# Reshaping a minibinder against a CGNR zinc finger protein

The target, a zinc finger CGNR domain-containing protein from Alphaproteobacteria: MIRADLCLEFANTRYWRGQPTPTETLNGPEDLAAWSSANGGPKAAKPLASPEFDRAIELRELIHRLFDTHAQGKAPPVRDIEALNQALAMAPARTTLHRERTGYSWDVDFKSGTALALLAPVLWSAGDLLAGPRLDRVRRCANPECGWVFLDDSRAGKRRWCSMQSCGNRAKAKRHYHKSREG

The starting minibinder: MSIKELVEKFLSATSAEEMVEIAKEIVKEFGPHDAMEELNKQIKKFGSKKKKKRTKFILLVYEIRRELQ

The predicted pose of the binder on its target:
């Protein structure tokens, strides 16, 4: 099975969500194909056509909205749950196991060349996380400019930032950057 | 070295080993968020002629931040 928080990692491909102009890392189909390949997506996936790439970005924003709303202590809107259900129903299902050197993995049929096929593992991760026991461990980063969501798998369950290397160091890195430019 | 100078150095590097080491320095010192913000600023200036290196940087930042978690 692909990582339990894969859907959150996909949502976090957009950086600085709380800033006036977020930093996008998926600027086109090739970027998404590279991300998918690095994250266990369909092996032979080609870059999506432009309308399908737009749909993939819409799915990312849907996933972020679902978990961000939950992390704020609110129920996601019914329409967003319905959109996820529709996406899951239209995506390739988990029907075919492939034997690996150790264990098995799910095959993904990417013949359709669609966003839903490319992102099937991401959609499975989202459904499993929403339906599973770890949903209450999904957190929103305490840095209001960040906007990332993460799965808090720490022992105490009290993690506040997406990571110390990210938002814990934000003020230090920002001050360091300004001083370097002024010097 | 400033983040601006390090990202410029990354985009000019000619070896995979050099690119990895520069990316590690950027993420460790400044974090992935500021790294990606500076990359986008520089790519905008260059008109996206560094497409393959941009993709490499993005994937390296992703890999390095995961290793540091």
């Amino acid at each position: 099975m692909i990582r339990a928080d894969l859907c959150l990692e996909f949502a976090n491909t957009r950086y600085w969500r709380g800033q006036p102009t977020p930093t996008e890392t998926l600027n086109g189909p090739e970027d998404l194909a590279a991300w998918s390949s690095a994250n266990g997506g369909p092996k032979a996936a080609k870059p999506l056509a432009s309308p399908e790439f737009d749909r993939a970005i819409e799915l990312r924003e849907l996933i972020h909205r679902l978990f961000d709303t939950h992390a704020q202590g609110k129920a996601p809107p019914v329409r967003d749950i319905e959109a996820l259900n529709q996406a899951l129903a239209m995506a390739p299902a988990r029907t075919t196991l492939h034997r690996e050197r150790t264990g098995y993995s799910w095959d993904v049929d990417f013949k359709s060349g669609t966003a839903l096929a490319l992102l099937a593992p991401v959609l499975w991760s989202a459904g499993d996380l929403l339906a599973g026991p770890r949903l209450d461990r999904v957190r929103r980063c305490a840095n209001p400019e960040c906007g990332w969501v993460f799965l808090d798998d720490s022992r105490a369950g009290k993690r506040r930032w997406c990571s110390m290397q990210s938002c814990g160091n934000r003020a230090k890195a920002k001050r360091h950057y300004h001083k370097s430019r002024e010097g | 070295m400033s983040i601006k100078e390090l990202v410029e150095k990354f985009l000019s590097a000619t070896s995979a080993e050099e690119m990895v080491e520069i990316a590690k320095e950027i993420v460790k010192e400044f974090g992935p968020h500021d790294a990606m913000e500076e990359l986008n600023k520089q790519i905008k200036k260059f008109g996206s002629k560094k497409k393959k290196k941009r993709t490499k940087f993005i994937l390296l930042v992703y890999e390095i931040r995961r290793e540091l978690q």

The site centred on the target's helical stretch from Glu30 to Asn39 and on loops bearing Tyr15, Trp16 and Thr23 to Gly28. The binder's third helix lay mainly against the loops, while its fourth reached the helical stretch. All structures and binding outcomes here came from computation, not measurement.

Each candidate added mutations to the reference, the best binder design up to that point, and was compared with it.

## 1. Positions 30, 33, 38 and 65

With tyrosine in place of Phe30, arginine in place of both His33 and Glu38, and glutamine in place of Arg65, this candidate was expected to be a much weaker binder. It could not be placed reliably on the target. His33 had nestled against the target's Tyr15, Trp16, Cys146 and Trp148, where a long, charged arginine might fit poorly, although Arg65's salt bridge to target Glu9 was also removed.

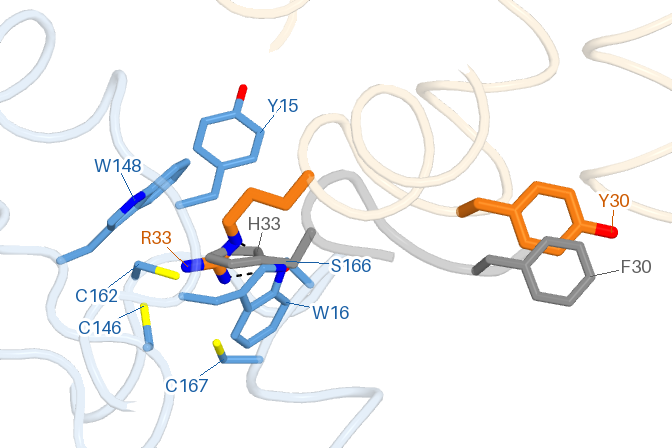
Arginine in place of His33 and tyrosine in place of Phe30 near target Tyr15, Trp16 and Trp148, with old side chains gray, new ones orange and target residues blue. These views use one predicted model apiece and draw its polar contacts as dashes; the discussion ignores those that don't recur across predictions.

## 2. Positions 36 and 55

Histidine in place of Met36 and alanine in place of Thr55 gave what was expected to be a stronger binder, and it became the reference. His36 kept methionine's partners, the target's Tyr15 and Thr25. Thr55 had only grazed target Asp31 and Ala34, whereas Ala55 rested against Glu30. The smaller side chain may have let the fourth helix sit closer, though neither mutation was tested alone.

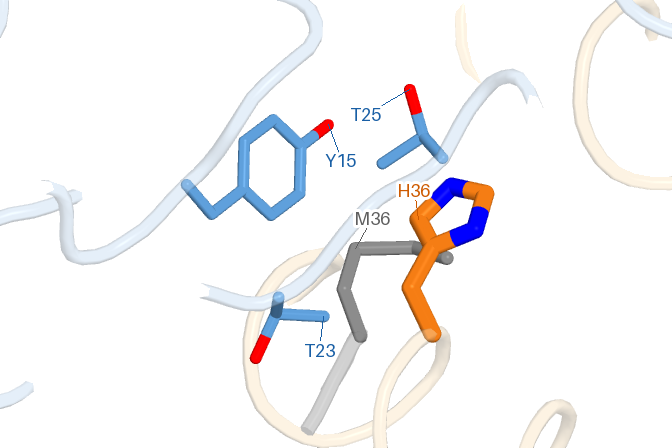
Histidine in place of Met36, beside target Tyr15, Thr23 and Thr25.

## 3. Positions 37, 41, 59 and 63

Next came phenylalanine in place of Glu37, glutamate in place of Lys41, tyrosine in place of Leu59 and lysine in place of Glu63. The result was expected to be a stronger binder and took over as the reference. Leu59 had covered the target's Ala34 and Ala38; Tyr59 covered Ser37 and Ala38, small residues that could accommodate a flat ring. Phe37 and Lys63 made only glancing contact and Glu41 nothing steady, so tyrosine was a plausible but unproven contributor.

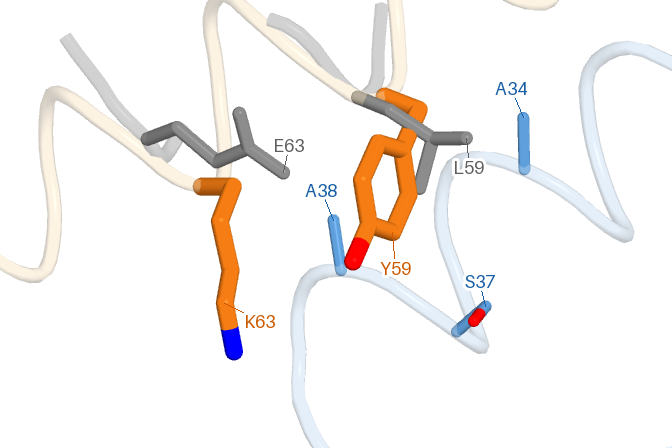
Tyrosine in place of Leu59 and lysine in place of Glu63, near target Ala34, Ser37 and Ala38.

## 4. Positions 27, 40, 62 and 66

This candidate carried leucine in place of Val27, tyrosine in place of Asn40, phenylalanine in place of Tyr62 and glutamine in place of Arg66. It was expected to be a far weaker binder. Three hydrogen bonds to the target disappeared: from position 27's backbone to Gln165, from Asn40 to the Glu24 backbone, and from Tyr62 to Tyr15. Gln66 formed new ones with target Ala38 and Asn39, apparently without compensating.

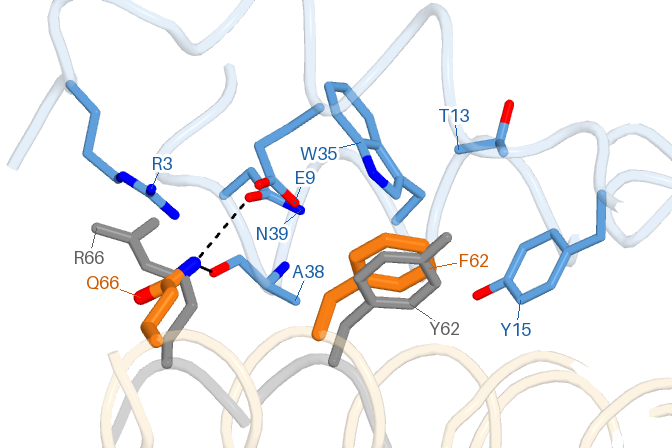
Phenylalanine in place of Tyr62 and glutamine in place of Arg66, near target Tyr15, Trp35 and Asn39.

## 5. Positions 34 and 43

Glutamate in place of Asp34 and methionine in place of Ile43 left expected binding about the same, and the reference stood. Asp34's salt bridge with target Arg170 vanished, suggesting that it mattered little or that new contacts elsewhere offset it. Position 43 had no lasting contact in either form.

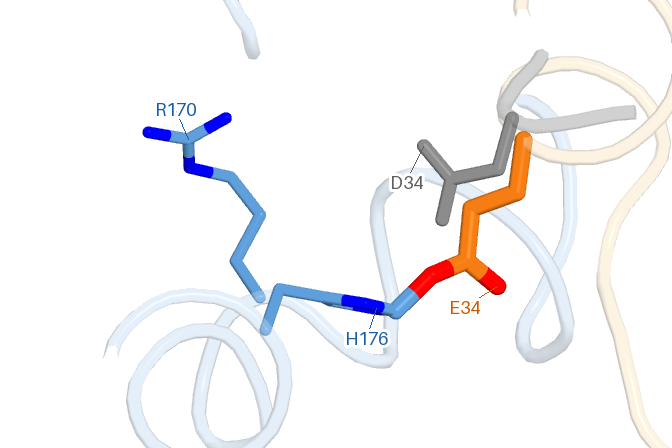
Glutamate in place of Asp34, with target Arg170 and His176.

## 6. Positions 40 and 65

A weaker binder was expected from alanine in place of Asn40 with lysine in place of Arg65. Asparagine had leaned on the target's Thr23 and hydrogen-bonded to the Glu24 backbone; alanine, short and nonpolar, merely brushed that loop. Lys65 gained a salt bridge with target Glu9, making the missing amide the likelier cause.

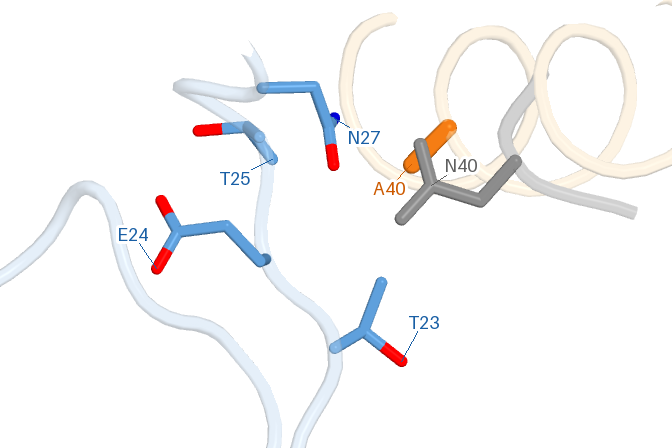
Alanine in place of Asn40, beside target Thr23, Glu24, Thr25 and Asn27.

## 7. Positions 58 and 59

Glutamate in place of Ile58, together with tryptophan in place of Tyr59, was expected to make a much weaker binder. No dependable binding arrangement emerged. Ile58 had pressed against the target's Asp31 and Trp35, so glutamate would have brought negative charge beside an acid while removing hydrophobic contact. The larger ring at 59 might also have interfered.

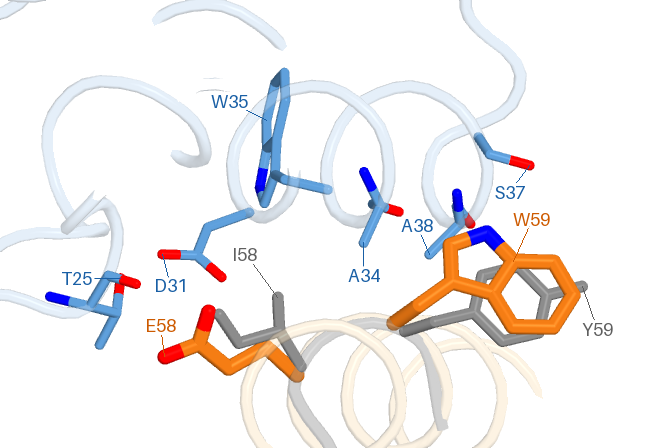
Glutamate in place of Ile58 and tryptophan in place of Tyr59, overlaid on the reference's pose near target Asp31, Trp35 and Ala38.

## 8. Positions 54 and 58

With asparagine in place of Arg54 and glycine in place of Ile58, the candidate was expected to be a far weaker binder. Its position on the target remained uncertain. Arg54 had formed salt bridges with the target's Glu30 and Asp31, which neutral asparagine could not reproduce. Glycine removed the neighbouring hydrophobic side chain and may have loosened the helix.

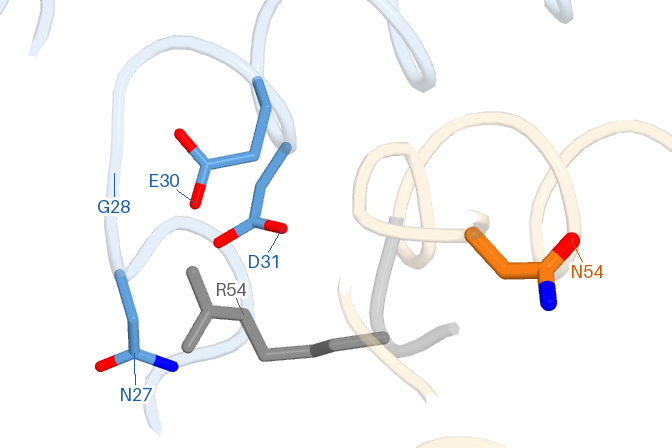
Asparagine in place of Arg54, overlaid on the reference's pose near target Glu30 and Asp31.

## 9. Positions 36 and 66

Asparagine in place of His36 and methionine in place of Arg66 produced what was expected to be a much weaker binder. Asn36 still touched the target's Thr25 but lost histidine's packing and hydrogen bond with Tyr15. Met66 kept contact with target Asn39 and removed a positive charge beside Arg3, yet any relief from repulsion was apparently too little.

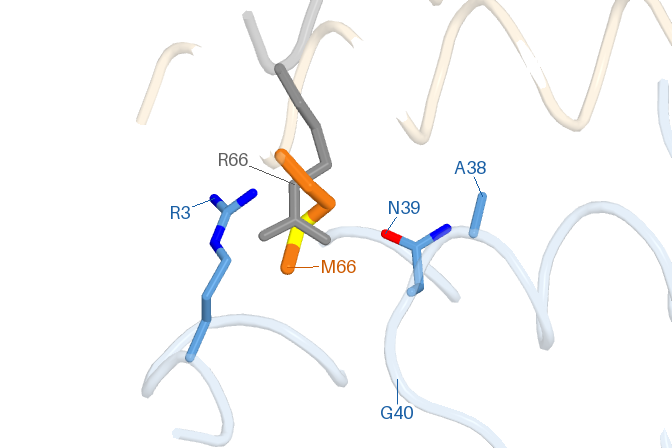
Methionine in place of Arg66, near target Arg3, Ala38 and Asn39.

## 10. Positions 54, 59 and 66

Here asparagine stood in place of both Arg54 and Tyr59, and serine in place of Arg66. The expectation was a far weaker binder. The binder shifted on the target, and Asn54 offered hydrogen bonds to target Thr25 and Asp31 instead of salt bridges. Asn59 scarcely reached the patch tyrosine had covered, and Ser66 lost hold of target Asn39. Shortening all three probably cost too much contact.

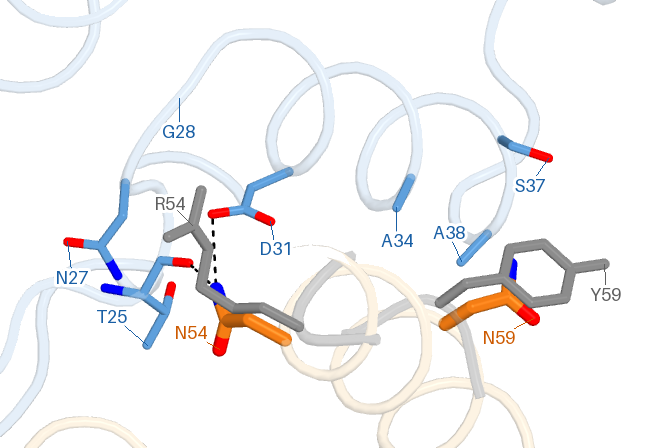
Asparagine in place of both Arg54 and Tyr59, near target Thr25, Asp31, Ser37 and Ala38.

## 11. Positions 34, 36, 37 and 58

This candidate combined glutamate in place of Asp34, methionine in place of His36, lysine in place of Phe37 and valine in place of Ile58. It was expected to be about as strong a binder as the reference, which stayed. Val58 preserved branched, hydrophobic packing, now against the target's Asp31 and Ala34. Met36 held target Thr25 but not Tyr15, so losing that contact was tolerable in this combination. Positions 34 and 37 touched only lightly.

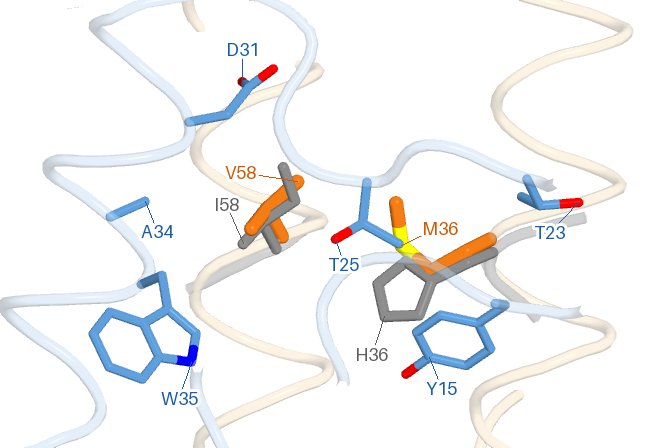
Valine in place of Ile58 and methionine in place of His36, near target Tyr15, Thr25, Asp31 and Ala34.

## 12. Positions 30, 39 and 65

Histidine in place of Phe30, methionine in place of Leu39 and serine in place of Arg65 were expected to yield a stronger binder, and all three entered the reference. None made steady contact with the target, and position 30's backbone hydrogen bond to target Gln165 was lost. The binder's His33, however, gained hydrogen bonds to target Trp16 and Thr23. The benefit may therefore have been indirect, through a resettling of the third helix.

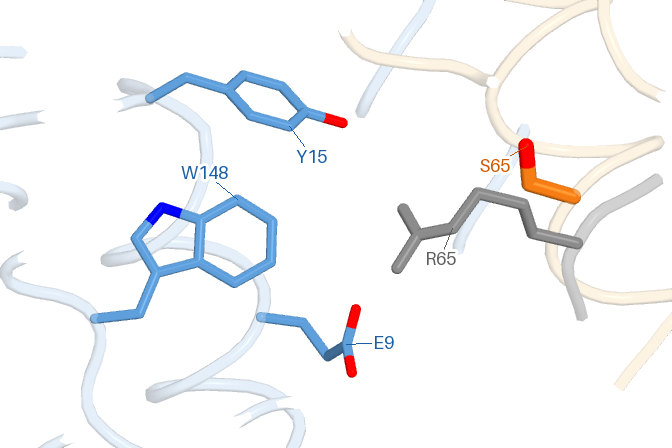
Serine in place of Arg65, with target Glu9, Tyr15 and Trp148.

## 13. Positions 34, 46 and 65

No real change in binding was expected from glutamate in place of Asp34, tyrosine in place of Phe46 and lysine in place of Ser65, so they were not kept. Positions 34 and 46 stayed clear of the target. Lys65 formed a salt bridge with target Glu9, without evident benefit.

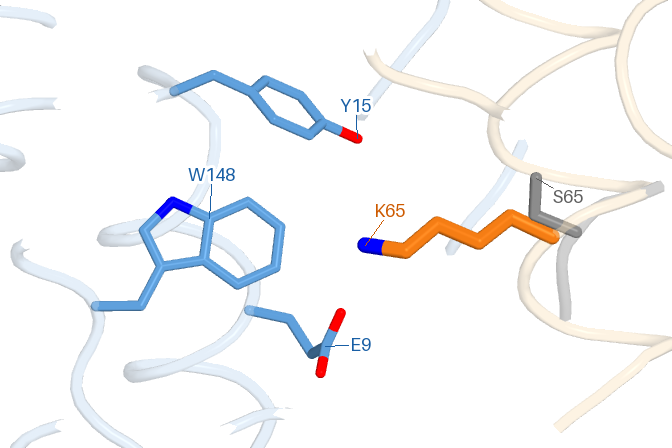
Lysine in place of Ser65, with target Glu9, Tyr15 and Trp148.

## 14. Positions 34 and 65

With just glutamate in place of Asp34 and lysine in place of Ser65, the candidate was expected to be a comparable binder, and the reference remained. This time Lys65 only skimmed the target's Glu9, Tyr15 and Trp148, suggesting that its salt bridge was easily broken.

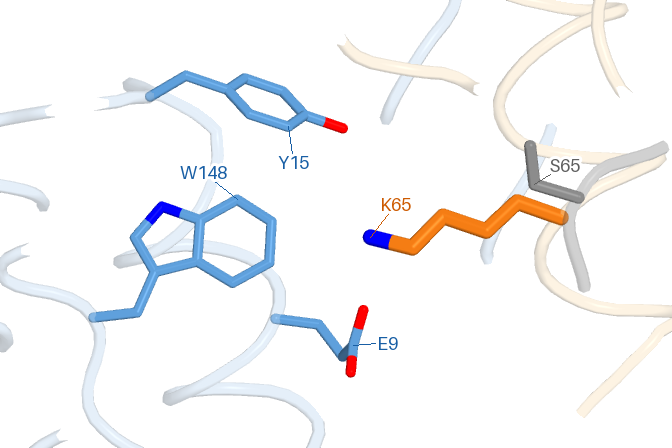
Lysine in place of Ser65, near target Glu9, Tyr15 and Trp148.

## 15. Positions 51, 55 and 59

Tyrosine in place of Lys51, leucine in place of Ala55 and tryptophan in place of Tyr59 were expected to give a much weaker binder. Tyr51 still touched the target's Glu30 but lost the salt bridge. Leu55 added contact with target Asp31, and Trp59 a hydrogen bond to Ser37, while the binder's His33 lost its bonds to target Trp16 and Thr23. Extra bulk on one helix may have unseated the other.

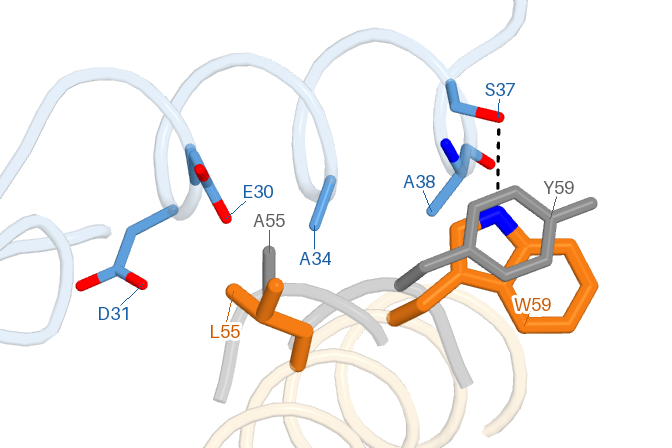
Tryptophan in place of Tyr59 and leucine in place of Ala55, near target Glu30, Asp31, Ser37 and Ala38.

## 16. Positions 24, 34 and 46

Arginine in place of Lys24, glutamate in place of Asp34 and tyrosine in place of Phe46 left expected binding essentially unchanged and were not adopted. All were conservative mutations at positions without steady target contact, before or after.

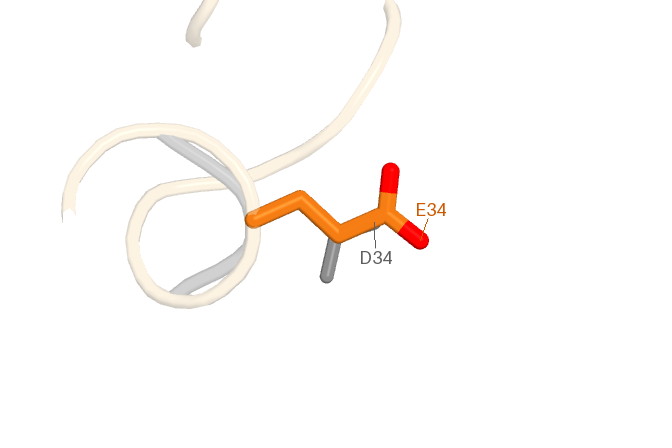
Glutamate in place of Asp34, with no target residue close enough to be drawn.

## What this target wanted

The best design was candidate 12, which also carried the mutations of candidates 2 and 3. It was expected to be a far stronger binder than the starting design.

Its sequence: MSIKELVEKFLSATSAEEMVEIAKEIVKEHGPHDAHFEMNEQIKKFGSKKKKKRAKFIYLVYKISRELQ

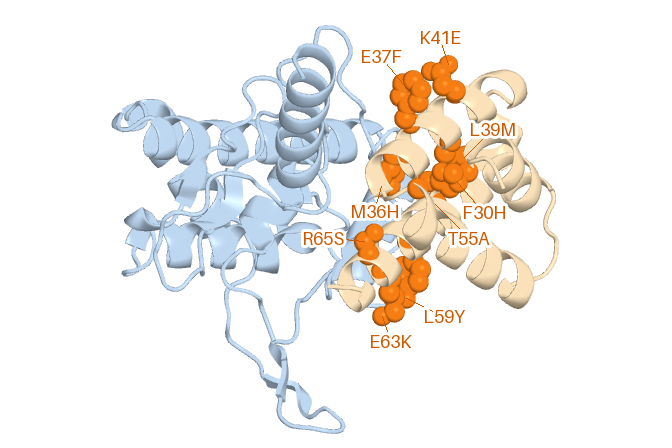
The final complex, with the target pale blue, the binder pale orange and side chains differing from the start as orange spheres.

Because mutations came in groups, preferences at single positions remained inferences. On the binder's third helix, the predictions favoured His33 against the target's Tyr15, Trp16 and Thr23, histidine or methionine at 36 over target Thr25, and Asn40's amide reaching the target's Glu24 backbone and Asn27.

On the fourth helix, they favoured positive Lys51 and Arg54 facing the target's acidic Glu30 and Asp31, a small alanine at 55, and isoleucine or valine at 58. Tyr59 covered target Ser37 and Ala38, while Tyr62 packed against target Trp35 and hydrogen-bonded to Thr25. Arg66 bonded to target Asn39 despite nearby Arg3, and every candidate replacing it fared much worse, though always with other mutations.

The predictions argued against removing those positive charges or the hydrogen-bonding groups at 40 and 62, putting acid or glycine at 58, and crowding 55 and 59 with larger side chains. Salt bridges from binder positions 34 and 65 appeared dispensable.